# Redesigning a nanobody against an alpha-glucosidase C-terminal domain-containing protein

The target, from Membranihabitans marinus: MQSGSVEVLHVNPDKNLFFFRRFAEEDPGEILVLLNFSNSEQAFEFELARAGRYHAVLTDEDWDLEEGSYSSTIPGSTARVLKRIGE

The starting nanobody: EVQLQESGGGLVQAGGSLRLSCAASGSTISNADLGWYRQAPGKQREVVAVIIDYDFIRYVDSVKGRFTISRDNAKNTVYLQMNSLKPEDTAVYYCNVDPNGNGYDEEWGKGTLVTVSS

In silico complex, binder last:
């Protein structure tokens, strides 16, 4: 039985770039996954629906993110995984 | 909790092959999201290959056509078949298993060193 869910936030298969969120039933319940499988730095945009503190799993940093539109870049061959840890 | 044991790393000449294994215990991987990552000295951990949501299988461009991620649910094991190895593939390789696909139950292996000599 699958307990998690996936919602696509941004996909550009031609750039090998994928951004989606996963859901858990428990609060804080949200994980953002950004995957750049290309060899090049890439720009991306997304809408963040749920404000809060997010823990960057692979760099061990915390981010305070607000609801709204975001534009940023991600290096080639890079994954970013942000786990929401609080409000 | 999931426990992970990686194996199959070692020293290999350029052009050679290795198969990495990551045996999981404590939970089944049959519905899990799975990945291999690597970290070269002085660099950030990079994504290599993933299987997400059963059929989302992707490889970083630098390994596409050379590496294959797979799983054997009966053995509760995820694999990375690495062919045509290059010196730039030298890194510690980490297995990542998320048995419920929610990211909060995920575990990382301790890593296995792959060294590719020129």
């Amino acid at each position: 039985m699958q307990s998690g869910s996936v919602e696509v936030l941004h996909v550009n298969p031609d750039k090998n770039l994928f951004f989606f969120r996963r859901f858990a039933e428990e609060d804080p319940g949200e994980i953002l996954v950004l995957l750049n499988f290309s060899n090049s730095e890439q720009a991306f945009e997304f809408e963040l629906a749920r404000a809060g503190r997010y823990h960057a799993v692979l760099t061990d940093e915390d981010w305070d993110l607000e609801e709204g539109s975001y534009s940023s870049t991600i290096p080639g061959s890079t994954a970013r995984v942000l786990k929401r840890i609080g409000e | 909790e999931v426990q992970l044991q990686e194996s199959g790393g070692g020293l290999v000449q350029a052009g050679g092959s290795l198969r990495l294994s990551c045996a999981a215990s404590g939970s089944t991987i049959s519905n899990a999201d799975l990945g291999w990552y690597r970290q070269a000295p002085g660099k950030q951990r990079e994504v290599v290959a993933v299987i997400i949501d059963y059929d989302f299988i992707r490889y970083v461009d630098s390994v596409k056509g050379r590496f294959t991620i797979s799983r054997d649910n009966a053995k509760n094991t995820v694999y990375l078949q690495m062919n045509s190895l290059k010196p730039e593939d030298t890194a510690v390789y980490y297995c990542n298993v998320d048995p419920n696909g929610n990211g909060y139950d995920e575990e990382w292996g301790k890593g296995t060193l792959v060294t590719v000599s020129s």

The site is a face of beta strands and adjoining loops, where the target's Phe18, Phe20 and Phe37 offer aromatic surface beside the positively charged Arg22. The nanobody's CDR2 and framework cover the aromatics, its Asp33 forms a salt bridge with Arg22, and CDR3 reaches the target's Gly4 and Lys83. Nanobody numbering is sequential and follows no antibody scheme.

Every structure and binding outcome here is computed, and none comes from an experiment. Each candidate is built on the best design so far, called the reference, and compared with it.

## D55R + N102M

With D55R + N102M in place, the target is predicted to be engaged better than by the starting design. In CDR3, Asn102 only grazes the surface, whereas the longer, nonpolar Met102 rests against the target's Gly4, Arg22 and Phe23. Position 55 has no steady contact either way, but the binder's nearby Asp53 gains a salt bridge with Arg22. Either replacement could contribute, and this candidate becomes the reference.

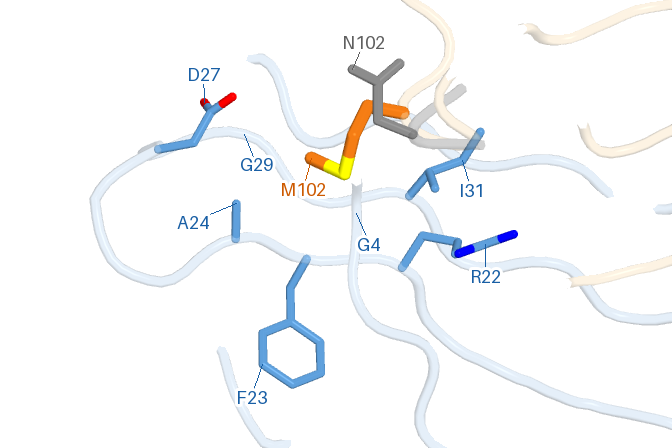
N102M near the target's Gly4, Arg22 and Phe23, with the old side chain gray, the new one orange and target residues blue. The close-ups each come from a single predicted structure, whose polar contacts are dashed; the text goes by what most predictions agree on, which may be fewer bonds.

## F56I + R58V

Relative to the reference, F56I + R58V makes the predicted interaction much weaker. In the reference, both CDR2 residues lie against the target's Phe18, and Arg58 also reaches Phe37. Shorter, branched side chains may fit these rings poorly, but the candidate has no reliable pose to inspect.

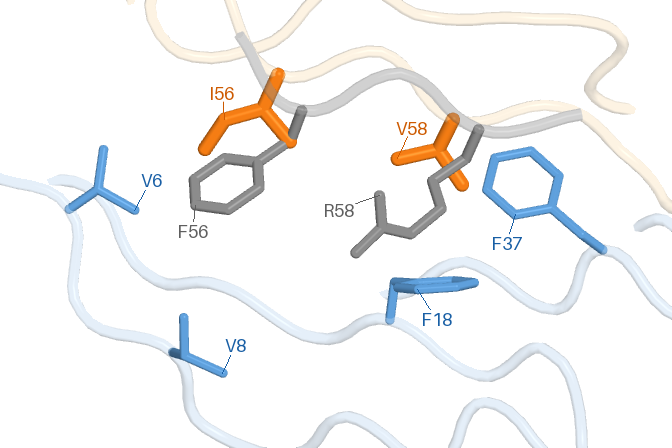
F56I and R58V beside the target's Phe18 and Phe37.

## D53V + R58V

The computed effect of D53V + R58V on binding is a large reduction. Valine cannot keep Asp53's salt bridge with the target's Arg22, and Arg58 is again shortened. No convincing complex emerges, and the two effects cannot be separated.

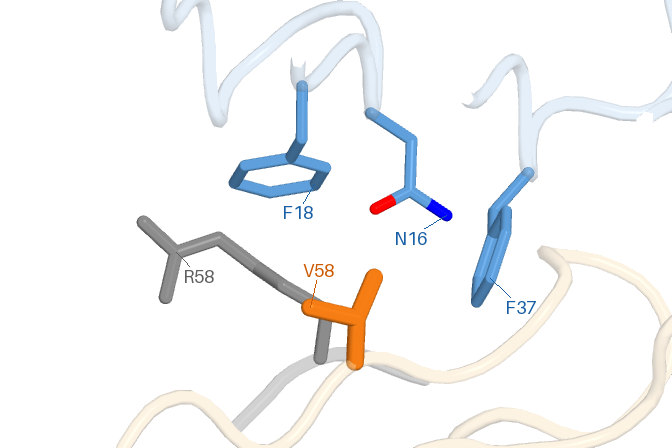
R58V near the target's Asn16, Phe18 and Phe37.

## N100I + Y104G

Once N100I + Y104G is introduced, the binder is predicted to hold the target more loosely. The pose shifts: Ile100 meets the target's Val33, replacing Asn100's backbone hydrogen bond with Gly4, and Gly104 lacks Tyr104's hydrogen bond to Asp27. The binder's Met102 also loses its packing, suggesting that one new hydrophobic contact cannot repay a displaced CDR3.

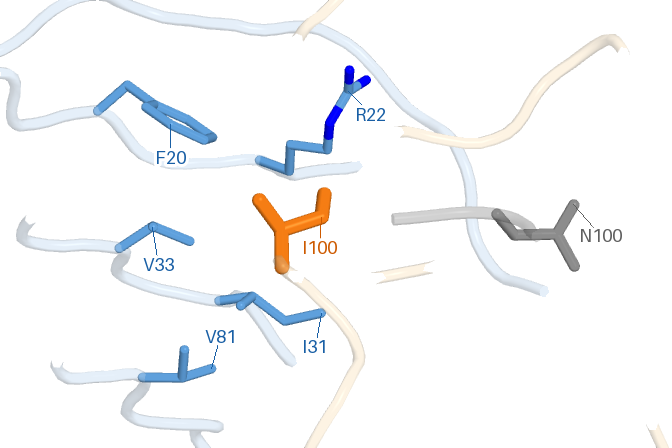
N100I near the target's Ile31 and Val33, with the old binder laid onto the new pose.

## I52V + G101R

Introduce I52V + G101R and the prediction is a steep decline in binding, with no dependable pose. Valine shortens the binder's Ile52, which touches the target's Phe18 and Phe20. Arginine at 101 puts bulk and positive charge where glycine skims the target's Arg22, so repulsion is plausible.

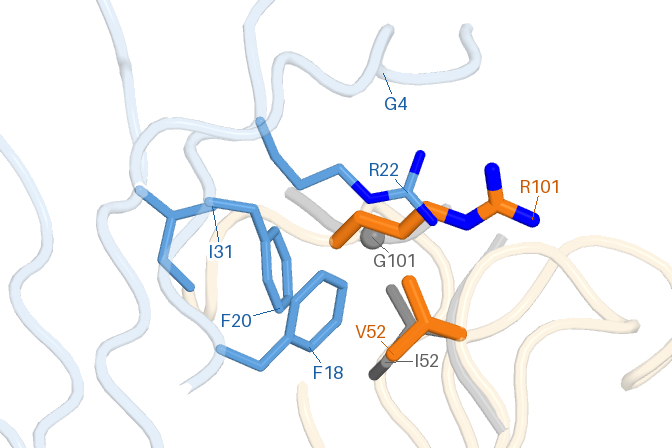
I52V and G101R near the target's Phe18, Phe20 and Arg22, with the variant laid onto the earlier pose.

## G101R + E106K

In silico, G101R + E106K should lower affinity sharply, and the complex is again unresolved. The binder's Glu106 has no steady contact in the reference, but both replacements make CDR3 more positive, which may suit a surface bearing Arg22 and Lys83 poorly.

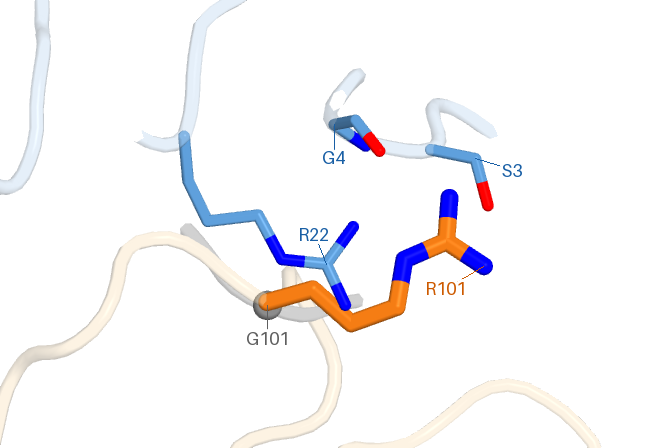
G101R near the target's Ser3, Gly4 and Arg22, with the variant laid onto the earlier pose.

## G101T + M102P

With G101T + M102P in place, modelled engagement is far worse than for the reference, and no clear pose forms. Proline removes the methionine that lies on the target's Gly4, Arg22 and Phe23. Both replacements also restrict the backbone, possibly in a shape that does not fit.

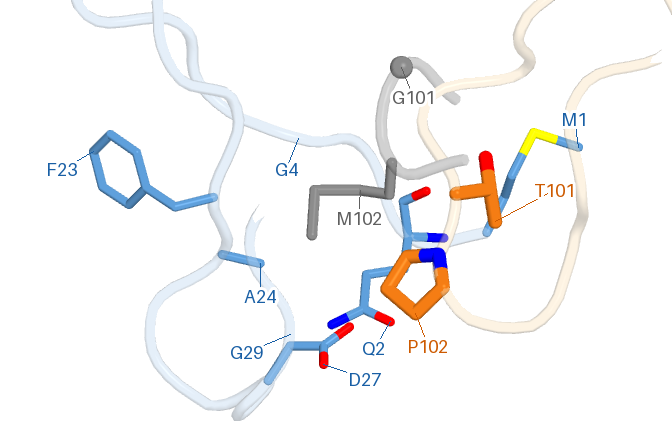
G101T and M102P near the target's Gly4, Phe23 and Ala24, with the variant laid onto the earlier pose.

## R58Y + G103D

Relative to the reference, R58Y + G103D greatly weakens the computed interaction, leaving the placement uncertain. Tyrosine may be too bulky against the target's Phe18 and Phe37. Aspartate might attract the target's Lys83, but it could also disturb the backbone hydrogen bond that Gly103 makes there.

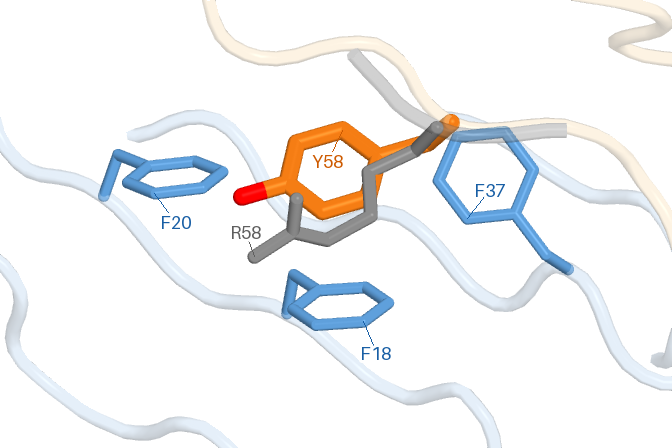
R58Y beside the target's Phe18, Phe20 and Phe37.

## V50Q + G101P + Y104R

The predicted effect of V50Q + G101P + Y104R is a large reduction in binding. Glutamine puts a polar group where Val50 meets the target's Phe37, proline stiffens CDR3, and arginine replaces the tyrosine bonded to the target's Asp27. Without a trustworthy pose, the cause stays open.

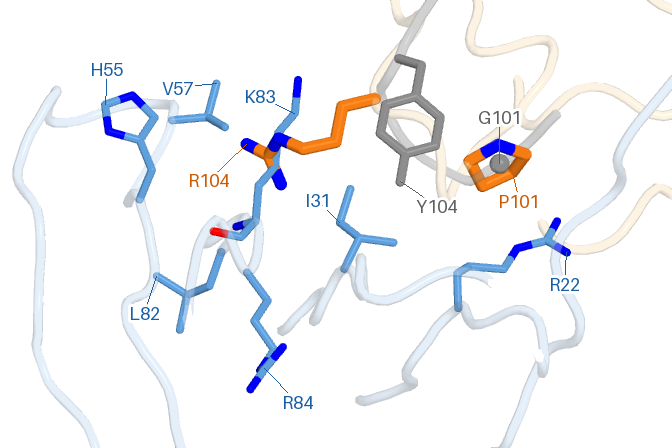
G101P and Y104R near the target's Arg22, Ile31 and Lys83, with the variant laid onto the earlier pose.

## D33H + G103Y

Once D33H + G103Y is made, the binder is expected to bind far more loosely, with no settled pose. Histidine removes the CDR1 negative charge paired with the target's Arg22, while tyrosine may crowd the backbone's approach to Lys83.

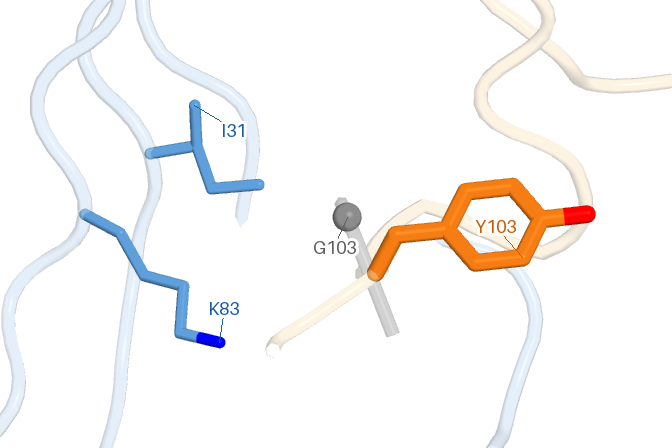
G103Y beside the target's Ile31 and Lys83.

## D33E + R58E

Introduce D33E + R58E and computed binding declines steeply, without a credible complex. Glu33 keeps its charge but may be too long for the original pairing with the target's Arg22. Glu58 brings a carboxylate to the target's Phe18 and Phe37, which offer it no countercharge.

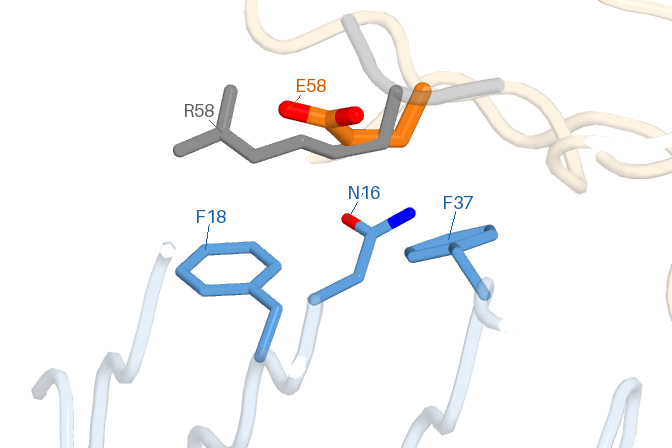
R58E near the target's Asn16, Phe18 and Phe37.

## D53S + R58G + E106F

In silico, D53S + R58G + E106F should raise affinity substantially. Phe106 settles on the target's Val57 and Leu58, a nonpolar patch that glutamate left unused. Ser53 keeps contact with the target's Val6 but gives up the Arg22 salt bridge, and Gly58 only brushes Phe37.

The binder's Phe56 now reaches the target's Phe20, and its Val47 gains Thr78 and Ala79, although a few other contacts go. Removing the side chain at 58 may allow closer seating, which valine, tyrosine and glutamate would not. No replacement is isolated, and all three enter the new reference.

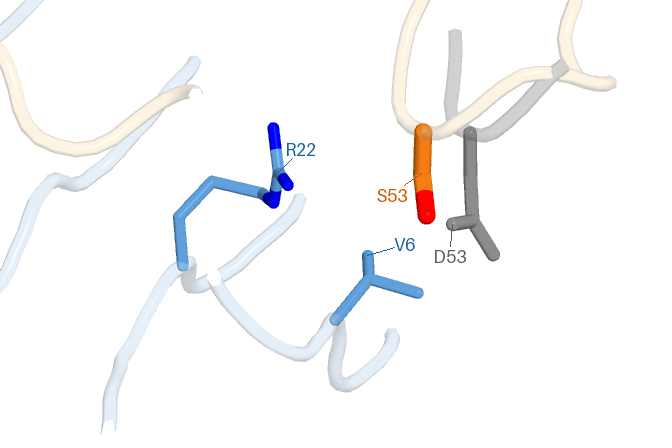
D53S beside the target's Val6 and Arg22.

## F56I + F106V

With F56I + F106V in place, the target is predicted to be engaged less well. Phe56 spans the target's Phe18, Phe20 and Phe37, but Ile56 makes no lasting contact. Val106 keeps the target's Val57 and loses Leu58. Both smaller side chains seem to lack the necessary reach.

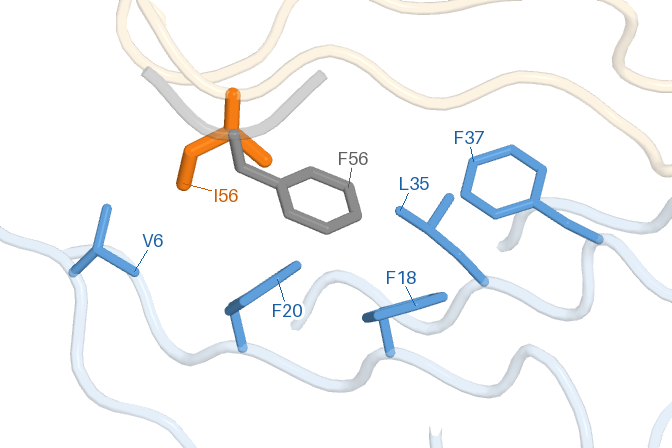
F56I among the target's Phe18, Phe20, Leu35 and Phe37.

## F56Y + F106L

Relative to the reference, F56Y + F106L makes the modelled interaction weaker. Tyr56 leaves the aromatic cluster and only grazes the target's Val6, perhaps because its hydroxyl is hard to accommodate among the rings. Leu106, like valine, reaches Val57 but misses Leu58.

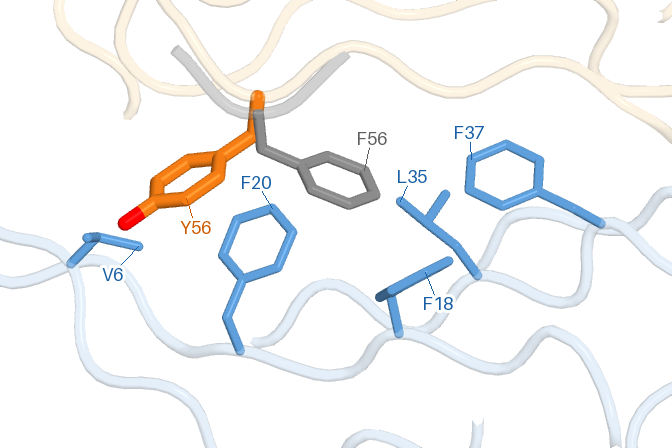
F56Y near the target's Val6, Phe18, Phe20 and Phe37.

## F56L + Y59K

The computed effect of F56L + Y59K is a large reduction in binding. Leu56 loses the ring's contacts, while position 59 only skims the target's Asn16 and Phe37 as either residue. This points toward the loss of Phe56, though lysine's charge may contribute.

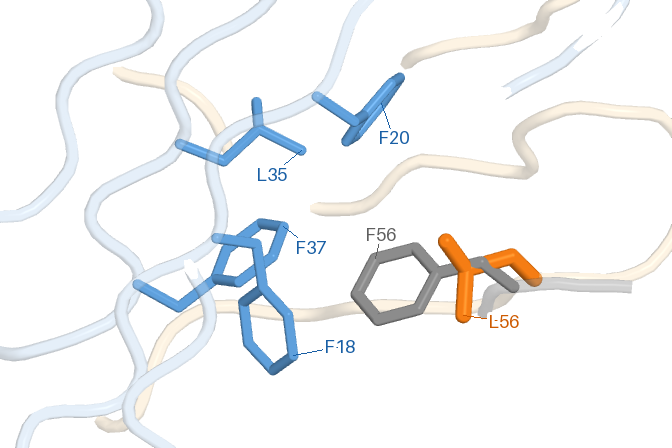
F56L among the target's Phe18, Phe20, Leu35 and Phe37.

## N100G + G101P + M102L

Once N100G + G101P + M102L is introduced, the binder is predicted to bind about as before. The backbone bond from position 100 to the target's Gly4 disappears, but Pro101 covers Arg22, Phe23 and Ile31, and Leu102 moves to Ala24 and Asp27. New packing apparently offsets the losses, so proline at 101 is tolerable with these neighbours. The reference stays unchanged.

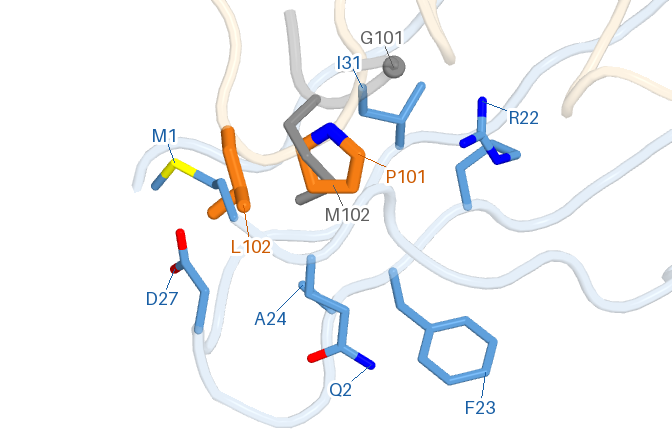
G101P and M102L near the target's Arg22, Phe23, Ala24 and Ile31, with the old binder laid onto the new pose.

## M102N + F106E

Introduce M102N + F106E and predicted binding falls a long way. Both positions return to their starting residues. Asn102 trades methionine's packing for a hydrogen bond to the target's Asp27, and Glu106 hardly reaches Val57. This supports the joint value of the two hydrophobic side chains.

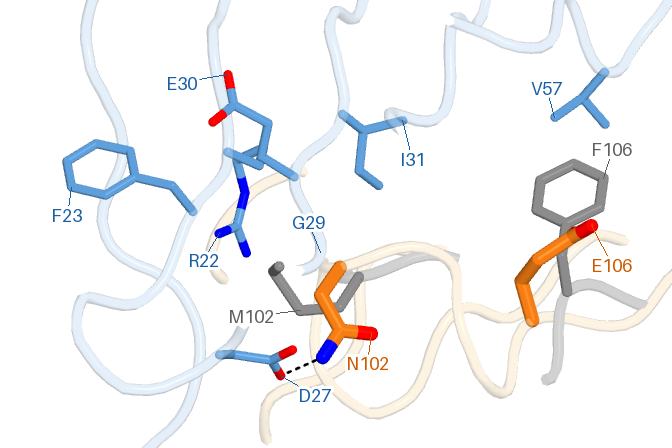
M102N and F106E near the target's Arg22, Phe23, Asp27 and Val57.

## I29F + S53G

In silico, I29F + S53G should raise affinity. Position 29 has no steady target contact before or after, and Gly53 gives up serine's contact with the target's Val6. The gains lie elsewhere: the binder's Asn31 forms hydrogen bonds with the target's Gly4 and Arg22, and its Val50 meets Leu35, while Tyr104 releases Asp27. The replacements may help CDR1 settle, an indirect effect that cannot be assigned to either. Both are kept.

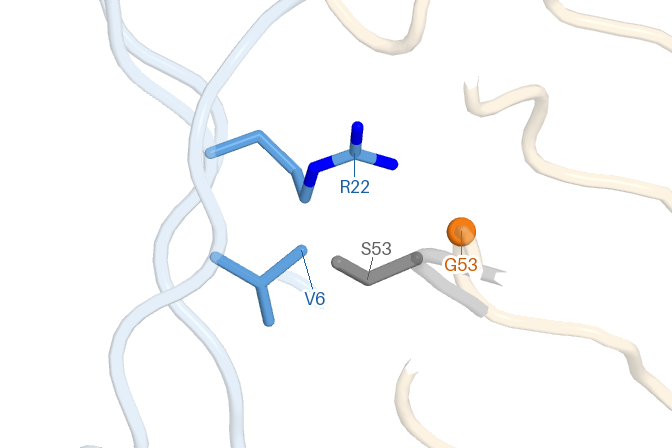
S53G beside the target's Val6 and Arg22.

## The final design

The best design carries I29F + D53G + D55R + R58G + N102M + E106F. It has a confidently modelled interface and is predicted to bind far better than the start.

Its sequence: EVQLQESGGGLVQAGGSLRLSCAASGSTFSNADLGWYRQAPGKQREVVAVIIGYRFIGYVDSVKGRFTISRDNAKNTVYLQMNSLKPEDTAVYYCNVDPNGMGYDFEWGKGTLVTVSS

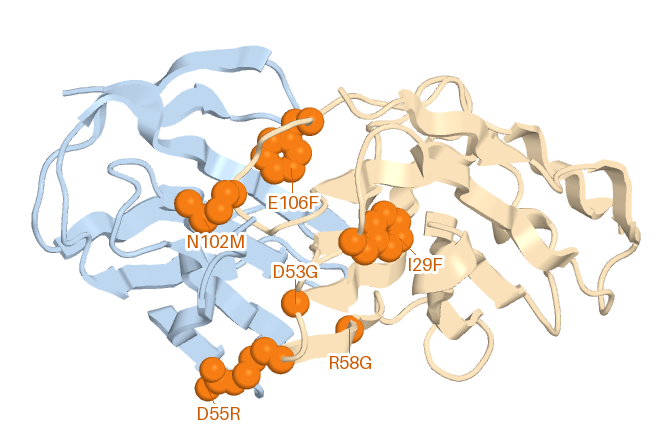
The whole final complex, with the target pale blue, the binder pale orange and side chains that differ from the start as orange spheres.

## What this target wants

The predictions favor nonpolar cover for the target's Phe18, Phe20, Leu35 and Phe37, led by the binder's Phe56 and supported by Val47, Val50, Ile52 and Val60, with glycine at 53 and 58. Around this core, they favor Asp33 paired with the target's Arg22, and hydrogen bonds from Asn31 and Asn100 to Gly4, Val47 to Ser77, Asp61 to Asn16 and Phe37, and Gly103 to Lys83.

In CDR3, hydrophobic residues fare best at 102 and 106. Phe106 is not a steady contact in the final model, however, where the binder's Tyr37 and Trp108 cover the target's Leu58.

The predictions argue against replacing Phe56 or Asp33, putting arginine at 101, enlarging Gly103, or making both 102 and 106 polar. Each warning comes from combined replacements, so it is firmer for the combination than for any single residue.